Shaping an antibody Fv against a putative adenylate kinase

A protein surface that mixes charged and oily side chains poses a double problem. A binder has to shield the nonpolar patches from water, yet supply a new partner for each polar group it buries. The target here, a putative adenylate kinase from Methanosarcina mazei, offers such a mixture, with glutamates set among aromatic and aliphatic residues.

Target sequence: MLIGLTGTPGTGKTSVSKLLEKRRGWKVVYLNDLIKEEHLYSEVDEERDSVIADMELIRERLSGILEEEKGQHAEKAKVNGEEKENITIIESHLAHYITDIVIVLRAYPPELKKRLEKRGYSEEKINENAEAESIDLILAEAFEWCKKVFEVNTTGRTAEETLGDVEKIIDYILAGKENELQEYIPGSLDWIDSVP

Starting Fv: VH: EVQLVQSGAEVKKPGASVKVSCKASGYTFTSYYIHWVRQAPGQGLEWIGWINAGNGNTKYSQKFKGRATLTADTSTSTAYLELSSLRSEDTAVYYCARGRYYRPLDYWGQGTLVTVSS VL: DIVMTQSPDSLAVSLGERATINCKSSQSVLYSDENKNYLAWYQQKPGQPPKLLIYWASTRESGVPDRFSGSGSGTDFTLTISSLQAEDVAVYYCQQYYSTPTFGQGTKVEIK

Structure prediction before any mutation:
Amino acid sequence: MLIGLTGTPGTGKTSVSKLLEKRRGWKVVYLNDLIKEEHLYSEVDEERDSVIADMELIRERLSGILEEEKGQHAEKAKVNGEEKENITIIESHLAHYITDIVIVLRAYPPELKKRLEKRGYSEEKINENAEAESIDLILAEAFEWCKKVFEVNTTGRTAEETLGDVEKIIDYILAGKENELQEYIPGSLDWIDSVP
Amino acid sequence: EVQLVQSGAEVKKPGASVKVSCKASGYTFTSYYIHWVRQAPGQGLEWIGWINAGNGNTKYSQKFKGRATLTADTSTSTAYLELSSLRSEDTAVYYCARGRYYRPLDYWGQGTLVTVSS
Amino acid sequence: DIVMTQSPDSLAVSLGERATINCKSSQSVLYSDENKNYLAWYQQKPGQPPKLLIYWASTRESGVPDRFSGSGSGTDFTLTISSLQAEDVAVYYCQQYYSTPTFGQGTKVEIK
Repeated sequence: MLIGLTGTPGTGKTSVSKLLEKRRGWKVVYLNDLIKEEHLYSEVDEERDSVIADMELIRERLSGILEEEKGQHAEKAKVNGEEKENITIIESHLAHYITDIVIVLRAYPPELKKRLEKRGYSEEKINENAEAESIDLILAEAFEWCKKVFEVNTTGRTAEETLGDVEKIIDYILAGKENELQEYIPGSLDWIDSVP
Repeated sequence: EVQLVQSGAEVKKPGASVKVSCKASGYTFTSYYIHWVRQAPGQGLEWIGWINAGNGNTKYSQKFKGRATLTADTSTSTAYLELSSLRSEDTAVYYCARGRYYRPLDYWGQGTLVTVSS
Repeated sequence: DIVMTQSPDSLAVSLGERATINCKSSQSVLYSDENKNYLAWYQQKPGQPPKLLIYWASTRESGVPDRFSGSGSGTDFTLTISSLQAEDVAVYYCQQYYSTPTFGQGTKVEIK
């Protein structure tokens, strides 16, 4: 099962993903790193010091990773005599373009600014990301691309507290109980007034 | 088919209030914002405010703050604009329109002419 | 608020010729991480409500003819009608939706 963990930079995607790996042992693909390390891009954008991701190369590479995970999972299930769902997490602000199920992390834009300041982002980048968060940019894109979208507010919360919400969402999906996830239904946050 | 159907034209005296309705159909009302935009005769478009139909939150342009009130009734899928202390310069066609922040105003009501005359 | 300024205020173009409308924002409406400009174009024919033509600066809304195209980035944007038709006589508005929505003053397009 492939699940996207997405959100604006500063919402805690990486921290939560690392905790998921540690606590649950699920495979996490850090997509932005994978794109760069394996050259899954068609062009270099020299002005932005960035790359233009190649979605076909990315899908092909992820297909290979998922086949490898299936093989390892099947061998472990055979040895242990148990059958468990194989979970792979895609961590990226692009995850919602390549997954059918996505969890969108959200943060109150003034708090997002503070988090990004601590990470050493430029003032221009901080303001850009706070504005993107205030207009629901990533959430709106997730609605366009994904079959199932869940929203987790990280405002005023630790990575461990957010992890609890993310684990609950995934566990309920695995149990066929996603209709009980009313707390995580998207569209209840509105922060347009939070930035000048 | 997405539709926004507005109430009929109004004629008001200065100092009165007007309430314009906007009935939505063909989509999930609580998943979108309703924006209100007016157009005075021979003039351009002027944004009044929006309401989030899902939670009732509102935002107003500074010009209309204190005079405009936006509400939504989810049981009838209807949004309302109430504009108080009317002046002759409030004579305009008032539109409701559907939108989200990442998307522009994709469906518009037919407009409601409000005429304020002494 | 982000001020949107259009030019020209009116434009007369012969049938089948190119019409070009410019729109400038007082600050950038580009989200650089996704390379998306939060800029829309509307067409308003006489006696009708506005109709969405273009969003994200260059994406045509469903059902909009190919002769309409949007371009530009950051603060400078252009709507182009490659071959003006009689039914294209209208007022055209740009609008930013990066923050609190604001509209340009409009450009009236007429047949010359």

HC and LC mark the antibody's heavy and light chains, and residues without either label belong to the target. Numbering runs sequentially along each chain. Every structure and binding outcome here is computed, and none is measured. Each design applies its swaps to the baseline, the best design so far, which at first is an Fv with no reliably predicted position on the target.

Design 1. HC Y33->S / LC E34->H removes a ring from CDR-H1 and a negative charge from CDR-L1. Neither old residue has contacts that can be trusted. Benchmarked against the baseline, the variant ranks equally poorly for predicted binding. Removing an acid might suit a glutamate-rich surface, but no dependable complex emerges, and the swaps are dropped.

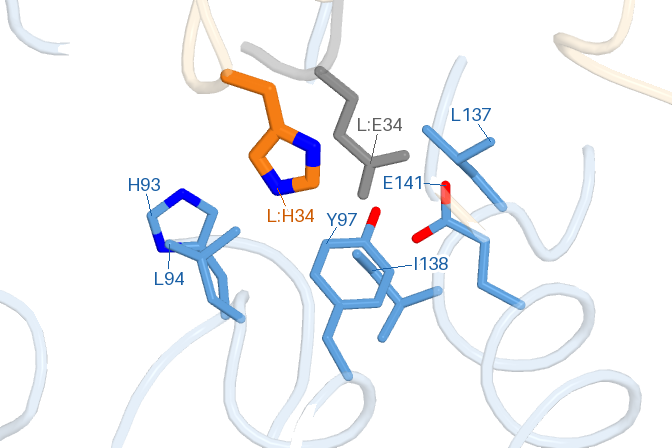
LC E34->H is shown with target H93, L94, Y97 and E141, the old side chain in gray, the new one in orange and target residues in blue. Each close-up shows one of several predicted models, with close polar atoms joined by dashes; the text follows the consensus of the predictions, so the two can differ.

Design 2. HC N57->Y / LC P101->R puts an aromatic ring in CDR-H2 and a positive charge in CDR-L3, replacing residues with no assignable partners. The modelled interface is plausibly just as unstable as before. The Fv's placement remains too uncertain to interpret, and the baseline stays.

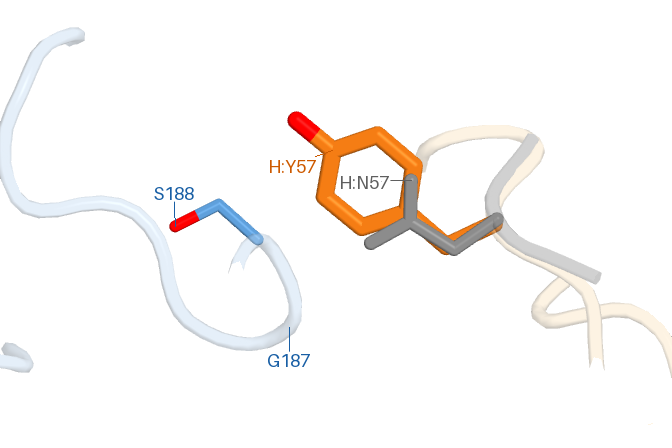
HC N57->Y is shown near target G187 and S188, with the old binder laid onto the new pose.

Design 3. HC N57->Y / HC T58->E / HC Y101->R / LC E34->H alters CDR-H2, CDR-H3 and CDR-L1, again with no established contacts to lose. It seems that these swaps, placed in the baseline, are inconsequential for predicted binding. The shift toward positive charge does not settle the Fv on a site, and nothing is kept.

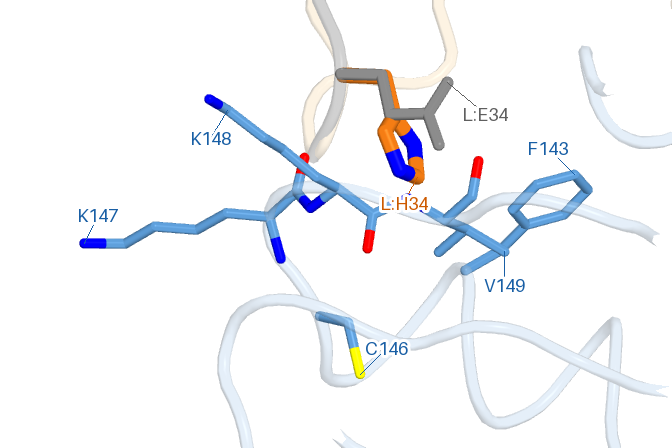
LC E34->H is shown near target F143, C146 and K147, with the old binder laid onto the new pose.

Design 4. HC N57->R / HC R100->S / LC E34->H adds an arginine to CDR-H2, takes one from CDR-H3 and repeats the CDR-L1 histidine. What the old residues touch is unknown. For this variant, the weakness of predicted binding persists. There is still no credible interface to inspect, so the starting Fv remains the baseline.

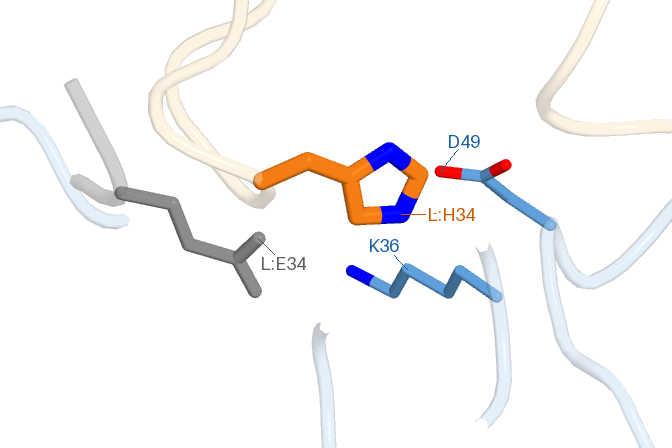
LC E34->H is shown near target K36 and D49, with the old binder laid onto the new pose.

Design 5. HC Y33->S / HC K59->R / HC Y101->R / LC E34->H changes every heavy-chain CDR and CDR-L1, at positions with no defined partners. Of the two, baseline and variant, the better predicted binder is by far the variant, which becomes the baseline. In CDR-H3, HC R101 forms a salt bridge with D100, lies against Y97 and W145, and hydrogen-bonds to the backbone of H96, Y97, T99 and W145. Arginine suits such a spot because its flat, charged tip donates hydrogen bonds in several directions. HC S33 hydrogen-bonds to E144, while HC R59 pairs with D136 and touches A140. LC H34 nestles against H93, L94 and Y97, bonding to the H93 backbone and to Y97. Apart from HC K59->R, each swap has already appeared without benefit, so the gain may depend on the combination.

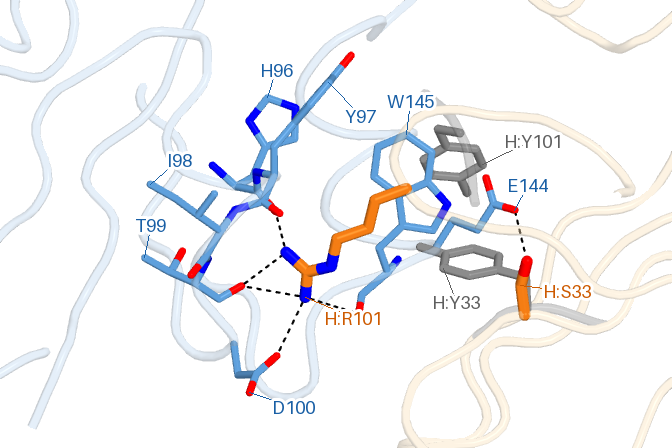
HC Y101->R and HC Y33->S are shown with target Y97, D100, E144 and W145, with the old binder laid onto the new pose.

Design 6. HC N57->Y replaces a CDR-H2 asparagine that rests on F143 and hydrogen-bonds to its backbone. The variant probably binds the target worse in the prediction, and is set aside. The tyrosine reaches F143, V149 and P186 and bonds to the V149 backbone. Nearby, HC W50 and HC N55 gain hydrogen bonds, but HC S33 loses its hold on E144 and HC N52 stops packing there. The larger ring may disturb its neighbours more than its own contacts repay.

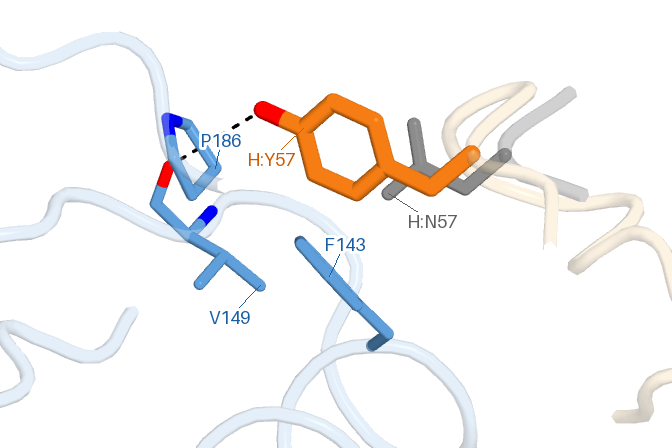
HC N57->Y is shown with target F143, V149 and P186.

Design 7. HC R100->G / HC R103->T removes two CDR-H3 arginines, the first only grazing W145 and the second lacking a consistent partner. Benchmarked against the baseline, the variant ranks far lower for predicted binding and is discarded. The Fv no longer has a dependable placement. Direct contacts do not explain this, though the loop's shape or its attraction to an acidic surface may have changed.

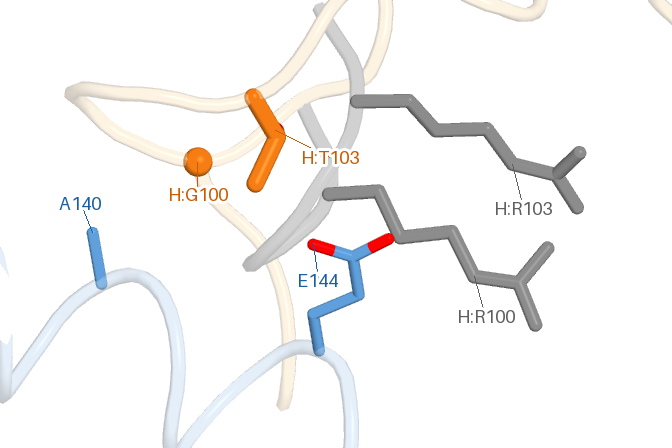
HC R100->G and HC R103->T are shown near target A140 and E144, with the old binder laid onto the new pose.

Design 8. LC D33->S replaces a CDR-L1 aspartate that forms a salt bridge with K125, touches P9, and hydrogen-bonds to N129 and, through its own backbone, to H93. The modelled interface is plausibly about as stable as before, so the baseline stays. Serine keeps the bonds to H93 and N129 but gives up K125 and P9. Elsewhere, HC Y102 loses contacts while HC N55 and LC N35 gain some. The salt bridge may be worth little, as is common where water competes for the charges.

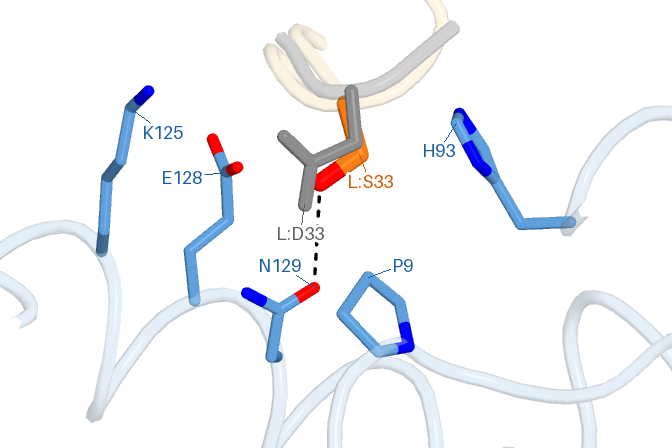
LC D33->S is shown with target P9, H93, K125 and N129.

Design 9. HC N57->Y / HC G99->H / LC P101->R replaces the asparagine bonded to the F143 backbone, a CDR-H3 glycine that skims E144, and a CDR-L3 proline with no lasting contact. It seems that this set is strongly favorable to predicted binding, and it becomes the baseline. LC R101 forms a salt bridge with E144, HC H99 fits against E144 and W145, and HC Y57 lies on F143. Filling space around E144 while balancing its charge is a likely reason. The tyrosine alone is probably harmful in design 6, which points toward the other swaps or their joint effect with it.

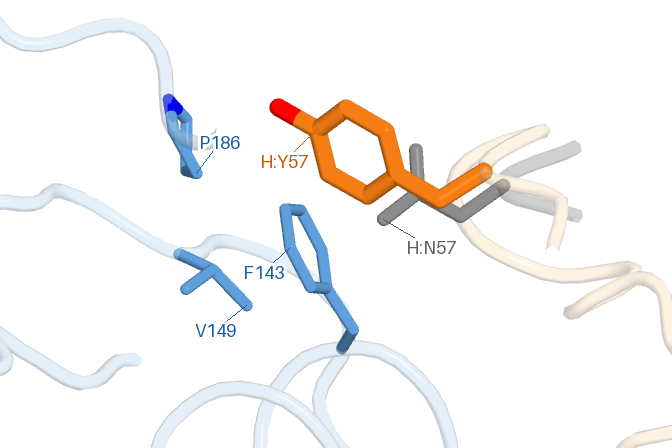
HC N57->Y is shown beside target F143, V149 and P186.

Design 10. LC D33->S is applied to the new baseline, where the aspartate still meets P9, H93, K125 and N129. For this variant, the computed strength of binding persists at about the same level, and the swap is not kept. Serine retains those partners except K125, while LC N35 and LC Y38 gain hydrogen bonds to the V51 backbone and Y97, respectively. Again, a small polar side chain appears sufficient.

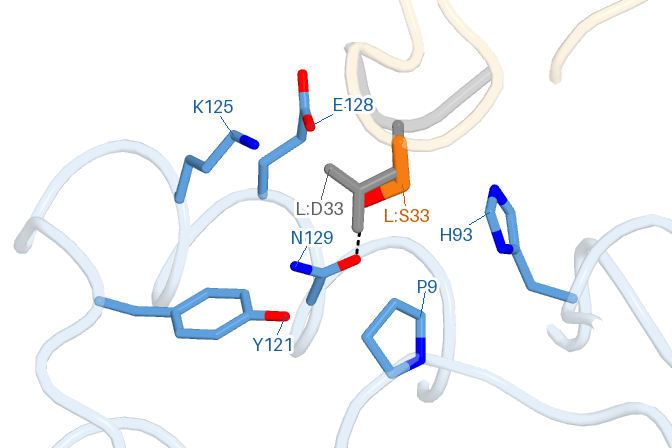
LC D33->S is shown with target P9, H93, Y121, K125 and N129.

Design 11. HC S33->F / HC H35->N / LC N35->K replaces two CDR-H1 residues that hydrogen-bond to E144, and a CDR-L1 residue that brushes D45, S50 and I52. Of the two designs, the better predicted binder is by far the baseline, which stays. The variant has no trustworthy bound arrangement. Phenylalanine cannot hydrogen-bond to E144 and may crowd it, and asparagine may fall short of it, but the lysine could also contribute.

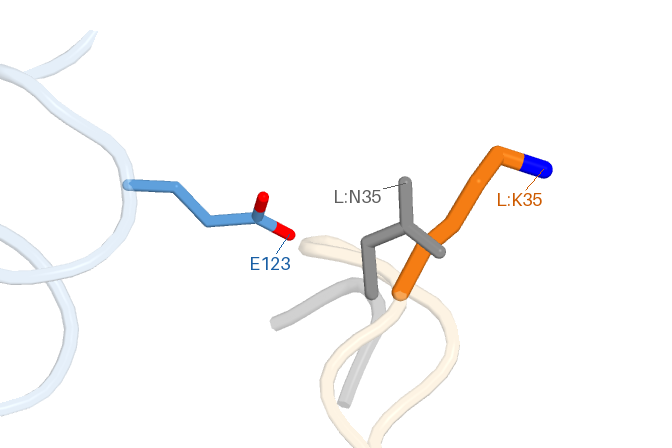
LC N35->K is shown near target E123, with the old binder laid onto the new pose.

Design 12. HC R59->Y / HC R100->G / LC D33->S removes the CDR-H2 arginine paired with D136, the CDR-H3 arginine grazing W145, and the CDR-L1 aspartate paired with K125. The variant is predicted to bind the target better, and becomes the baseline. HC Y59 finds no regular partner, HC G100 still just reaches W145, and LC S33 keeps the bonds to H93 and N129. The HC H99 backbone gains a hydrogen bond to W145, although that residue stops packing on E144 and LC H34 loses its bond to Y97. These contacts do not clearly explain the gain; perhaps glycine lets CDR-H3 relax. Its tolerance here suggests that the loss in design 7 involves HC R103->T, though the background differs.

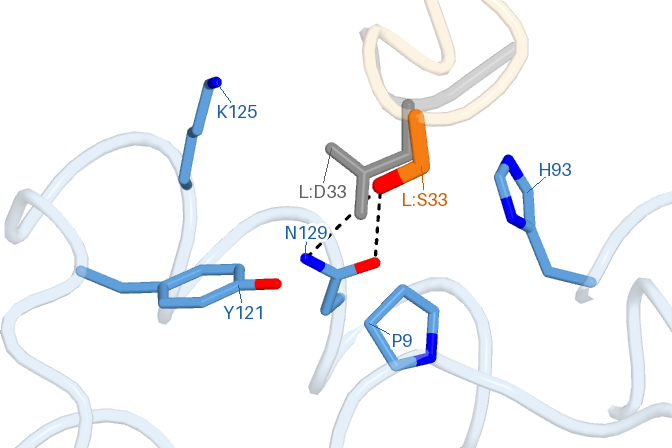
LC D33->S is shown among target P9, H93, Y121, K125 and N129.

Design 13. HC Y102->W enlarges a CDR-H3 ring that sits against target M55, R59 and Y97 and hydrogen-bonds to target R59 and the Y97 backbone. Benchmarked against the baseline, the variant ranks about equally for predicted binding and is not adopted. Tryptophan keeps the packing on M55 and Y97 but loses the hydrogen bonds, while HC Y59 picks up contacts with D193 and S194. Either aromatic coverage is what matters here, or the gains and losses cancel.

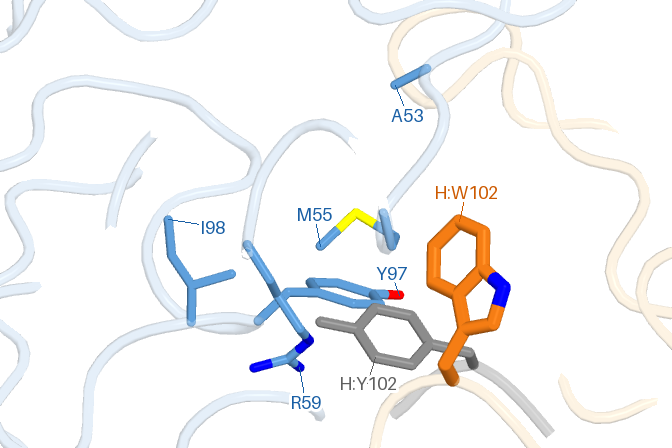
HC Y102->W is shown with target M55, R59 and Y97.

Design 14. LC Y31->L replaces a CDR-L1 tyrosine that spans E128, N129, A132 and L137 and hydrogen-bonds to N129. The interface after this swap is predicted to be less stable, so the baseline stays. Leucine reaches only L137. Although LC S32 and LC S33 gain packing, HC H99 and HC Y102 lose contacts. This helical surface seems to need the breadth and polar tip of tyrosine, which leucine lacks.

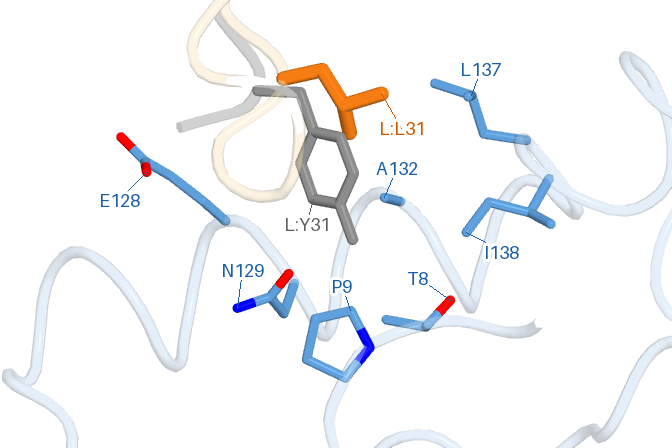
LC Y31->L is shown with target E128, N129, A132 and L137.

The best overall is design 12, predicted to bind far better than the start and with a confidently modelled interface. It carries HC Y33->S / HC N57->Y / HC K59->Y / HC G99->H / HC R100->G / HC Y101->R / LC D33->S / LC E34->H / LC P101->R.

Final Fv: VH: EVQLVQSGAEVKKPGASVKVSCKASGYTFTSYSIHWVRQAPGQGLEWIGWINAGNGYTYYSQKFKGRATLTADTSTSTAYLELSSLRSEDTAVYYCARHGRYRPLDYWGQGTLVTVSS VL: DIVMTQSPDSLAVSLGERATINCKSSQSVLYSSHNKNYLAWYQQKPGQPPKLLIYWASTRESGVPDRFSGSGSGTDFTLTISSLQAEDVAVYYCQQYYSTRTFGQGTKVEIK

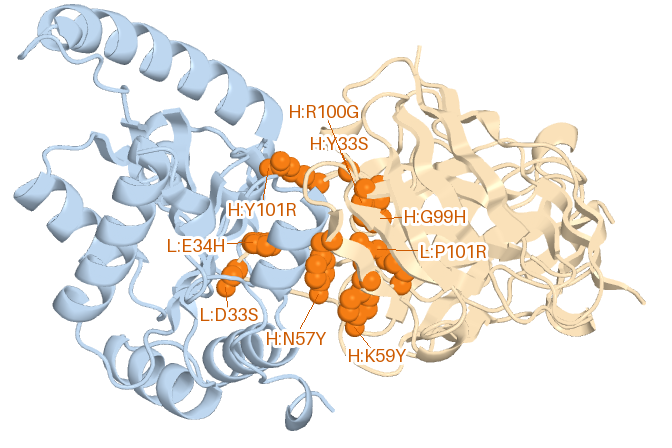
The whole final complex is shown with the target in pale blue, the binder in pale orange and the side chains that differ from the start as orange spheres.

The predictions favor a binder that surrounds target E144 with hydrogen-bond donors and a positive charge, supplied here by HC S33, HC H35 and LC R101. Beside them, HC W50 and HC Y57 cover F143, while HC N52 and HC N55 bond to the target backbone. In CDR-H3, the favored arrangement has HC R101 engaging D100 and nearby backbone, HC H99 against W145, and an aromatic ring at HC 102. On the light chain, it has LC Y31 across the helical surface, LC Y38 and LC Y98 on L137, LC H34 beside H93, and a small polar residue at LC 33. Many of these residues arrive together or are never varied, so their individual worth is inferred.

The salt bridges to K125 and D136 appear dispensable. The predictions argue against trading LC Y31 for leucine, against swap sets that crowd E144 and strip its polar partners, and against removing HC R100 and HC R103 together, however little those side chains seem to touch.